The target, a YugN-like family protein from Paenibacillus: MIVENTGLDGLQSDLAYLDEAAEKVGFIRWQWEYYRATYDYKIEYNNSDYYLRINTRVVEGKLERPDTVLAIEAVYMGRATFPHGLEYESEIPAMVMKTANHKLTELKELLEA

The starting design, a 63-residue minibinder: DNKLEKIMKKYNLRDEDEREAFVKEVYGYVEYVKDQYGLSKAQFYQLFDYYSYRIGDILKALQ

Modelled complex:
């Protein structure tokens, strides 16, 4: 599902700061290349795994320096499928959504500091 | 999934400039599919993540 009204969409940060803020909250940068980076937060609940996923893009240039600026483009989540897919047919449990919203708030506070 | 292989064959991925062009073309294709088939935002990111994962595997194999 797309997570709306997070206040994160469009926020910009350099790579070094974003990696540090994400790590402090518990996100892991799991996939990146020249123009994009994707951050995941894994939520385990009732023998299922869910990922809270943040998609970012490089504002200018390439993802190669600590001062490269990334912009958050989307926040979305789903039940994890192998190897790193998300499926959206399963409802997100209320406790998983609550955890996700808490982590997004923590991240936003760090990025706006 | 034949499309990713067709795109790959156009480039010498041992060359960094061609790796950049390859990635741009793959993401351009994903955007094209979104627009041509009217994908929802969720469908778009499901498709995007699939291709992004495949790109990551390919680029790691070159190192």
């Amino acid at each position: 599902m797309i997570v709306e009204n997070t206040g994160l969409d469009g926020l910009q940060s350099d790579l070094a700061y974003l990696d540090e803020a994400a790590e402090k909250v518990g996100f892991i940068r799991w996939q990146w290349e020249y123009y994009r980076a994707t951050y995941d937060y894994k939520i385990e609940y009732n023998n299922s795994d869910y990922y809270l996923r943040i998609n970012t893009r490089v504002v200018e240039g390439k993802l190669e320096r600590p001062d490269t600026v990334l912009a958050i483009e989307a926040v979305y989540m789903g039940r994890a499928t192998f190897p790193h897919g998300l499926e959206y047919e399963s409802e997100i449990p209320a406790m998983v959504m609550k955890t996700a919203n808490h982590k997004l708030t923590e991240l936003k506070e760090l990025l706006e500091a | 999934d034949n499309k990713l292989e067709k795109i790959m064959k156009k480039y010498n991925l041992r060359d960094e400039d061609e790796r950049e062009a390859f990635v741009k073309e793959v993401y351009g294709y994903v955007e094209y599919v979104k627009d041509q088939y009217g994908l929802s935002k969720a469908q778009f990111y499901q498709l995007f993540d699939y291709y992004s994962y495949r790109i990551g595997d390919i680029l790691k194999a070159l190192q």

The site spanned target strands and loops, and the binder met it with two helices. Helix 2 lay along the target's Glu33, Tyr34 and Tyr35, reached its Arg36, and formed salt bridges to its Lys62. Helix 3 crossed the strands bearing target Arg53, Asn55, Ala74 and Tyr76, with the target's Ile2 and Tyr88 at one end and its Trp30, Pro83 and His84 at the other. All structures and changes in binding were computed, not measured.

V23I lowered computed binding relative to the starting design, the first incumbent. On helix 2, the binder's Val23 had rested against target Glu33, Tyr34 and Tyr35. Isoleucine kept the tyrosines but lost Glu33, which suggested that even an extra methylene fitted this loop less well.

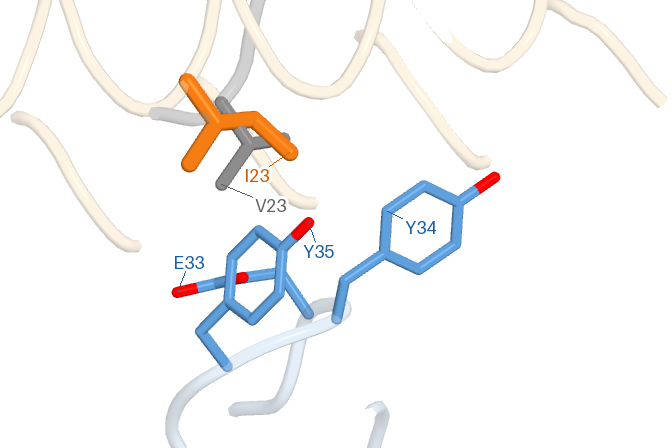
V23I is shown with the old side chain in gray, the new one in orange, and target Glu33, Tyr34 and Tyr35 in blue. Throughout, dashed lines are the polar contacts of just the one model drawn; the text follows the consensus of the predictions, so the two can differ.

The K24F/A42M design was predicted to bind more weakly. Phenylalanine lay against target Tyr35 as lysine had, while methionine on helix 3 extended alanine's contacts with target Ile2 and Tyr88 to Met1 and Tyr76. However, binder Arg19 lost its hold on target Tyr34, and binder Glu20 stopped packing against target Lys62. Either larger side chain might have displaced helix 2.

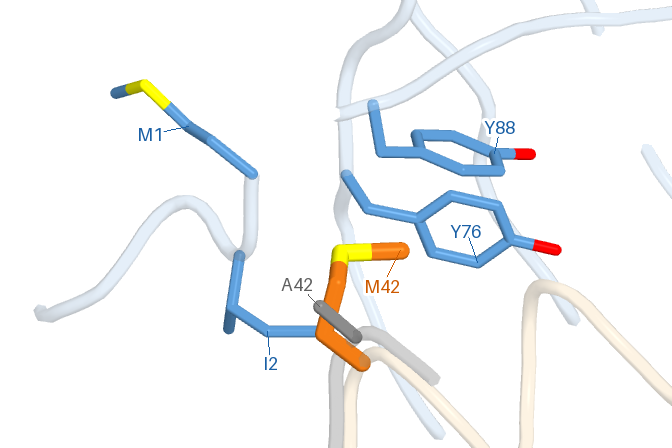
A42M appears among target Met1, Ile2, Tyr76 and Tyr88.

The calculation disfavored E20Q/Y45V. The swaps removed the charge that paired binder Glu20 with target Lys62 and the ring that binder Tyr45 laid over target Asn55, Ala74 and Tyr76. The binder could not be placed reliably, so its new contacts were unknown and neither swap could be singled out.

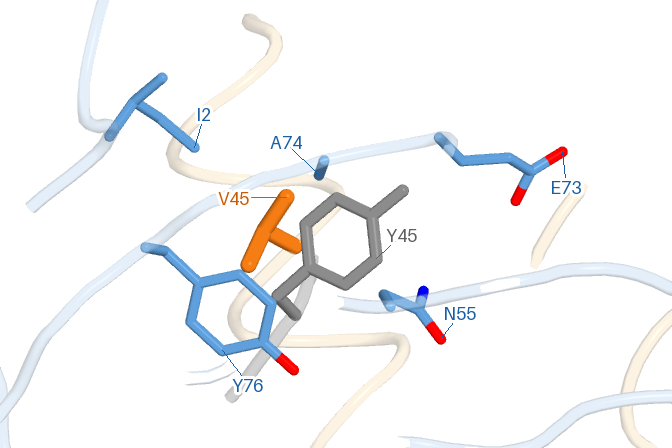
Y45V is drawn with target Ile2, Asn55, Glu73, Ala74 and Tyr76.

With K41D/Y45Q, computed binding fell sharply. In the incumbent, binder Lys41 leaned on target Ile2, one helical turn from where binder Tyr45 covered the strands. No dependable bound structure emerged, but shorter, polar side chains plausibly offered less packing surface at both places.

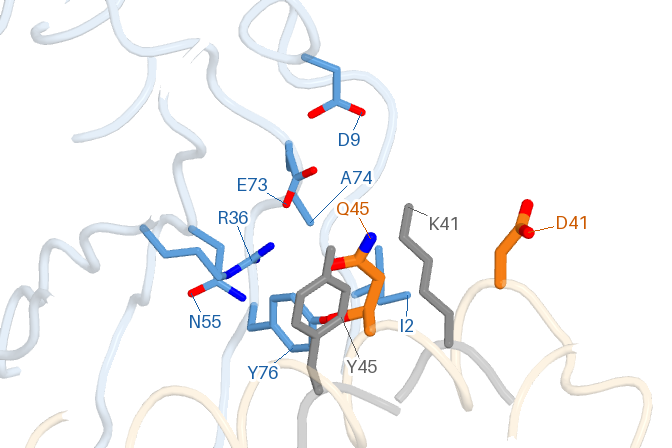
Y45Q and K41D are shown near target Ile2, Asp9, Arg36, Asn55, Glu73, Ala74 and Tyr76.

D49G was predicted to bind far more weakly. The binder's Asp49, on helix 3, had formed a salt bridge with target Arg53 and both packed against and hydrogen-bonded to target Tyr76. Glycine had no side chain to do this and may also have loosened the helix; the resulting binding geometry was uncertain.

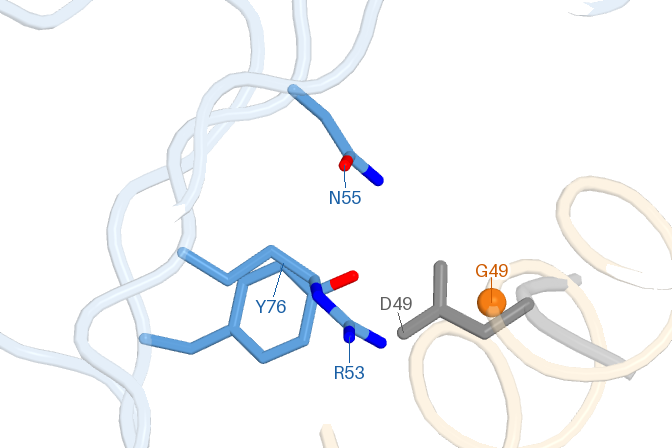
D49G is pictured beside target Arg53, Asn55 and Tyr76.

D49K, at the same position, was strongly disfavored by the calculation. Again there was no trustworthy complex, but the swap put a positive charge where an acid had faced target Arg53. Since lysine suits helices well, the two results together pointed to the loss of aspartate's interactions more than to helix stability.

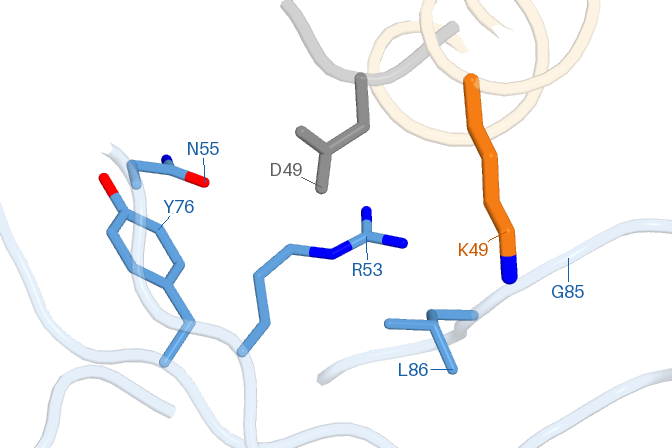
D49K appears with target Arg53, Asn55, Tyr76, Gly85 and Leu86.

Y27W/K41Q left computed binding about level, and the incumbent stayed. Tryptophan reproduced binder Tyr27's hydrogen bond to target Glu33 and its packing against Glu33 and Arg36, while glutamine still touched target Ile2. Changes elsewhere may have cancelled out: binder Glu31 gained a salt bridge to target Arg36, for example, but binder Ala42 lost target Ile2 and Tyr88.

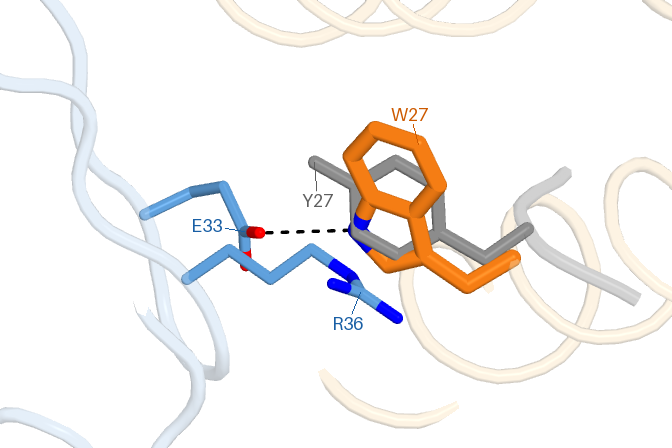
Y27W is shown against target Glu33 and Arg36.

Computed binding went down with Y45F. Phenylalanine covered target Asn55, Ala74 and Tyr76 just as tyrosine had, so the contacts did not explain the drop. Because the side chains differ only by a hydroxyl, that group appeared to contribute something beyond ring packing.

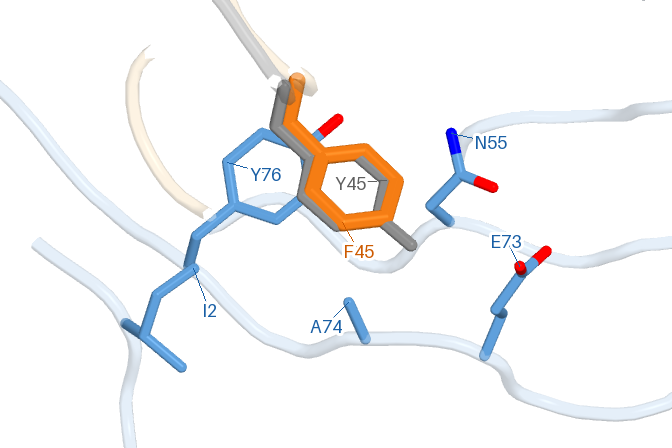
Y45F is drawn among target Ile2, Asn55, Glu73, Ala74 and Tyr76.

For E16W/K41M, the prediction was much weaker binding. Tryptophan could not replace binder Glu16's salt bridge to target Lys62, and methionine removed the charge from the side chain lying on target Ile2. With the binder's placement unresolved, the cost could not be divided between them.

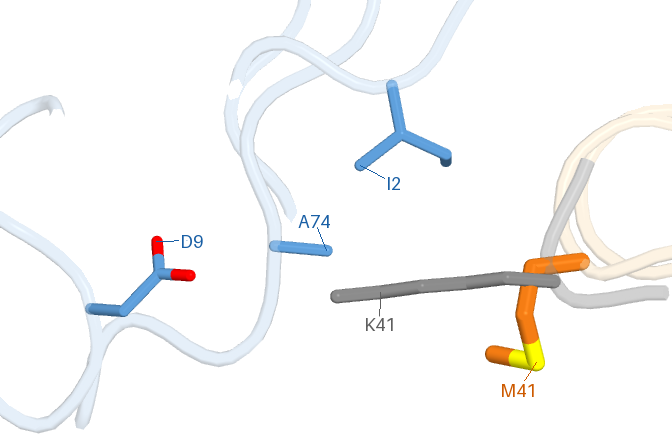
K41M is seen near target Ile2, Asp9 and Ala74.

E20Y made no clear difference to computed binding and was not kept. Tyrosine retained glutamate's packing against target Tyr34 and Lys62, and a hydrogen bond to Lys62 replaced the salt bridge. Elsewhere, binder Glu31 and Asp49 gained salt bridges to target Arg57 and Arg36, respectively, while binder Ser52 lost its backbone hydrogen bond to target Gln31. The charge at position 20 thus seemed replaceable.

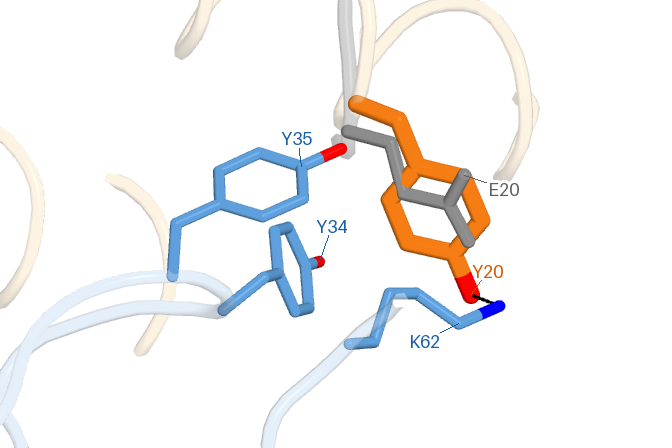
E20Y is shown beside target Tyr34, Tyr35 and Lys62.

A42V/F48I sent computed binding up sharply and became the incumbent. Valine kept alanine's contacts with target Ile2 and Tyr88 and added Met1, while isoleucine took over phenylalanine's place against target Arg36. Binder Tyr45 now reached target Glu73, binder Leu59 met target Tyr34, and binder Gln46 traded a hydrogen bond to the backbone of target Leu86 for packing against Tyr88. Slightly more bulk at 42 and less at 48 may have seated helix 3 better, though neither swap was tested alone.

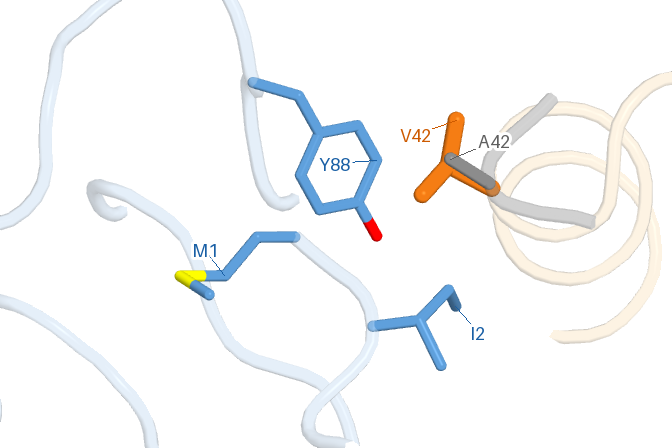
A42V appears among target Met1, Ile2 and Tyr88.

K41W, made on this new incumbent, was predicted to bind more weakly. Tryptophan touched target Ile2 just as lysine had, so the large ring found no new partner. The contacts gave no clear cause, although losing the positive charge or adding bulk could have mattered.

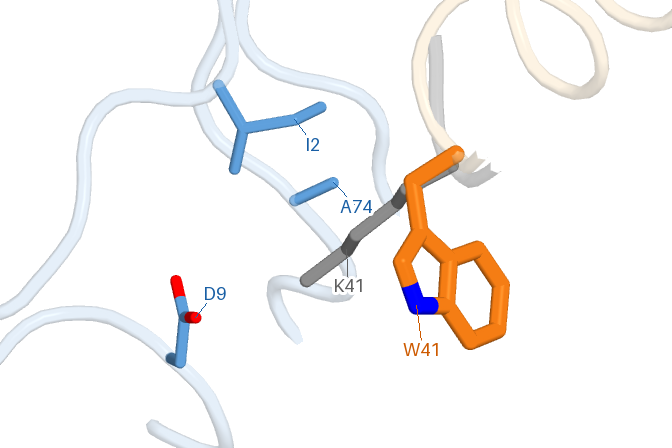
K41W is pictured with target Ile2, Asp9 and Ala74.

The calculation heavily disfavored Y45E/L59M. In the incumbent, binder Tyr45 both covered the strands and hydrogen-bonded to target Glu73, and binder Leu59 rested on target Tyr34. The new complex was too uncertain to read, but glutamate at 45 would have removed the ring and brought a negative charge toward that target acid, a more drastic change than leucine to methionine.

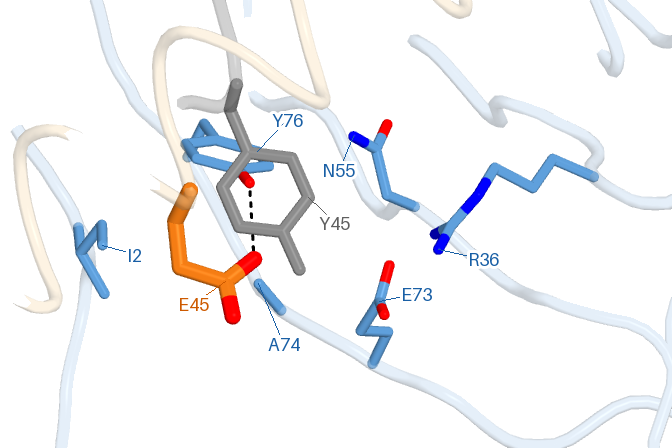
Y45E is shown with target Ile2, Arg36, Asn55, Glu73, Ala74 and Tyr76.

Y27R/F44V brought a large fall in computed binding. Arginine turned tyrosine's hydrogen bond to target Glu33 into a salt bridge and touched target Tyr35, but it also sat close to the positive target Arg36, against which the ring had packed. Repulsion may have outweighed the new pairing. Binder Phe44 had only grazed target Arg36 and Glu73, and valine made no lasting contact, though it might have disturbed the binder's own packing.

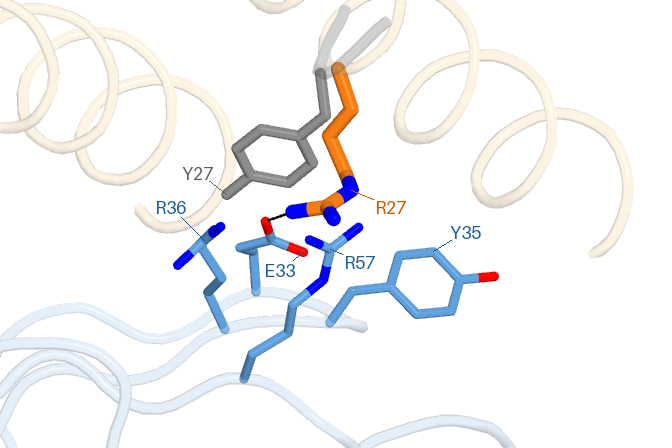
Y27R is drawn near target Glu33, Tyr35, Arg36 and Arg57.

Weaker binding was predicted for E31Y/Y45L. Binder Glu31 had only brushed target Arg36, whereas tyrosine hydrogen-bonded to both Arg36 and Arg57. Leucine at 45 kept target Ala74 and Tyr76 but gave up Asn55 and Glu73, hydrogen bond included, and binder Val42 lost target Met1. Those losses appeared to exceed any gain at 31.

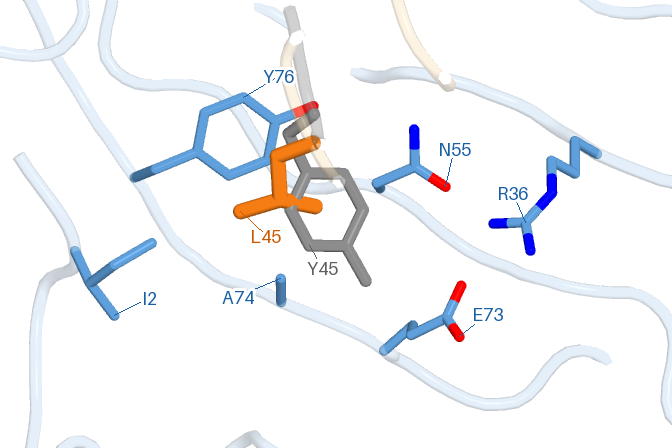
Y45L appears beside target Ile2, Arg36, Asn55, Glu73, Ala74 and Tyr76.

The Y53F design was predicted to bind more tightly and took over as the incumbent, carrying A42V/F48I with it. Binder Tyr53 had lain against target Trp30 and His84; phenylalanine settled against Trp32, Pro83 and His84. Shedding the hydroxyl probably suited this largely nonpolar patch. In addition, binder Lys41 gained a salt bridge to target Asp9, and binder Val23 and Leu59 picked up contact with target Glu33.

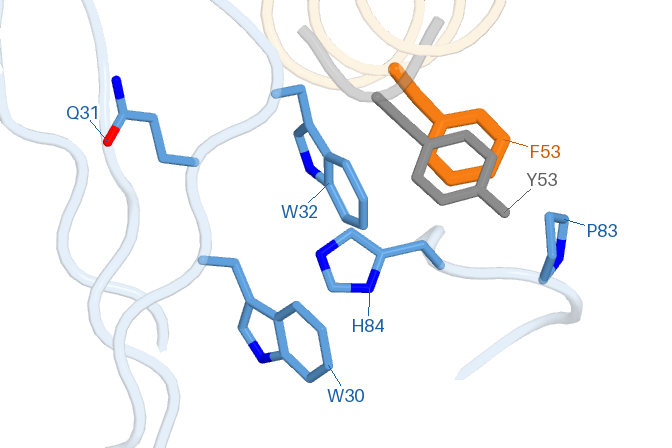
Y53F is shown among target Trp30, Gln31, Trp32, Pro83 and His84.

Computed binding dropped steeply with E20M/V23Y. Methionine preserved the packing against target Tyr34 and Lys62 but, unlike the earlier tyrosine at 20, supplied no polar bond in place of the salt bridge. Tyrosine at 23 touched the same target residues as valine, yet binder Arg19 let go of target Tyr34 and binder Lys41 lost target Asp9. Crowding at 23 was a plausible contributor, consistent with V23I.

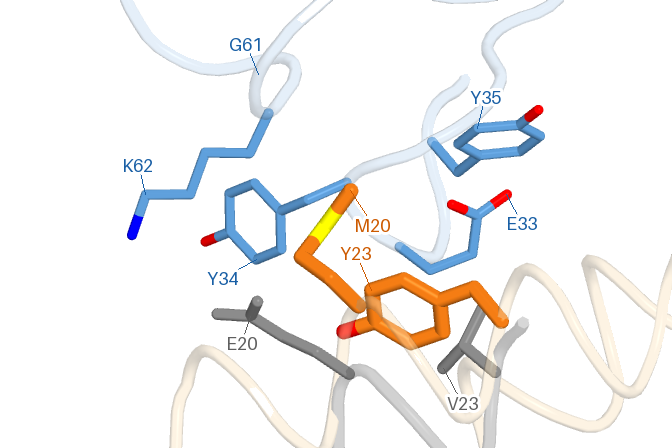
E20M and V23Y are drawn with target Glu33, Tyr34, Tyr35, Gly61 and Lys62.

The calculation was essentially indifferent to K24L, so the incumbent stood. Leucine lay against target Tyr35 as lysine had, with no changes elsewhere. This contact seemed to depend on a stretch of hydrocarbon more than on charge.

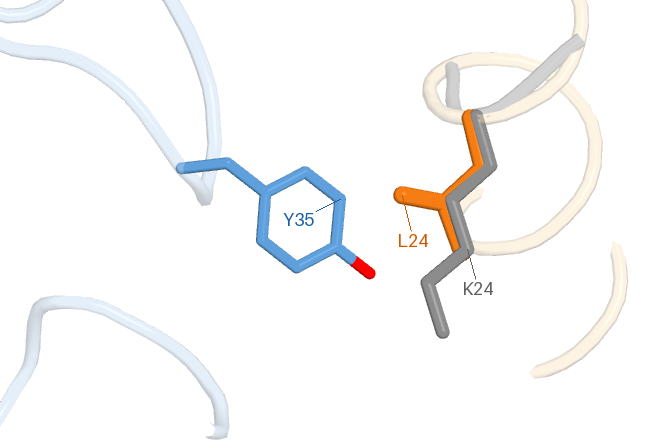
K24L is seen next to target Tyr35.

V23Y/Y45F was predicted to bind much more weakly. Tyrosine at 23 kept valine's partners and added a hydrogen bond to the backbone of target Tyr34. Phenylalanine at 45 retained the packing across the strands but lost the hydrogen bond to target Glu73. That loss fitted the earlier result for Y45F alone, and extra bulk at 23 may have compounded it.

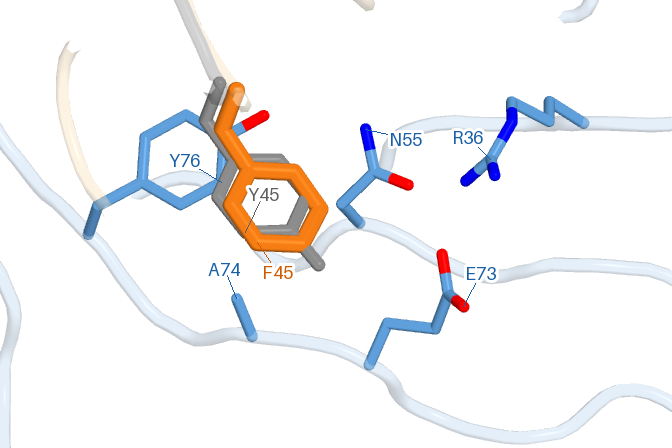
Y45F is pictured with target Arg36, Asn55, Glu73, Ala74 and Tyr76.

The best design carried A42V/F48I/Y53F and was predicted, with a confidently modelled interface, to bind far more tightly than the start: DNKLEKIMKKYNLRDEDEREAFVKEVYGYVEYVKDQYGLSKVQFYQLIDYYSFRIGDILKALQ

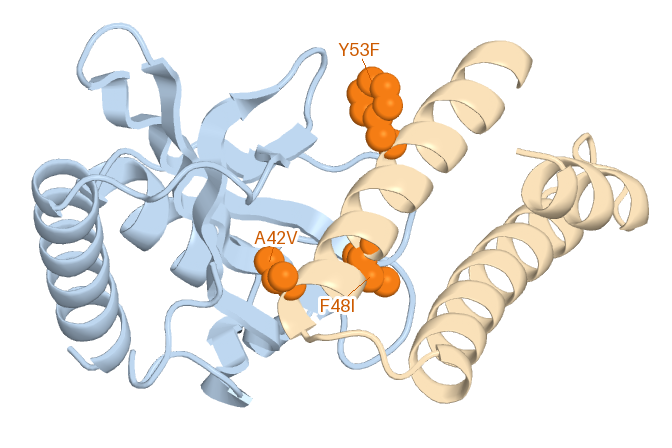
The whole final complex is shown with the target in pale blue, the binder in pale orange, and the side chains that differ from the start as orange spheres.

Overall, the predictions favored a binder anchored on the target's strands by Tyr45 and Asp49 of helix 3. Position 45 did best with both a ring, covering target Asn55, Ala74 and Tyr76, and a hydroxyl for target Glu73. Position 49 did best with its acid, paired with target Arg53 and Tyr76. Around these anchors the calculation preferred nonpolar side chains: phenylalanine at 53 against target Trp32, Pro83 and His84, and, as a pair, valine at 42 near the target's N-terminus and isoleucine at 48 against its Arg36. Removing a tyrosine hydroxyl was therefore favored at 53 and disfavored at 45, apparently according to whether it had a polar partner.

On helix 2, the predictions favored a compact valine at 23 against the target's Glu33 to Tyr35 loop, and an aromatic hydrogen-bond donor, tyrosine or tryptophan, at 27. Position 20 accepted glutamate or tyrosine, both able to bond to target Lys62, and position 24 accepted lysine or leucine. Binder Glu16 and Lys41, paired with target Lys62 and Asp9, looked worth keeping, although most of that evidence came from combined swaps. The designs disfavored by the calculation included those with more bulk at 23, tryptophan at 41, a positive charge facing target Arg36 or Arg53, and every tested replacement of binder Tyr45 or Asp49.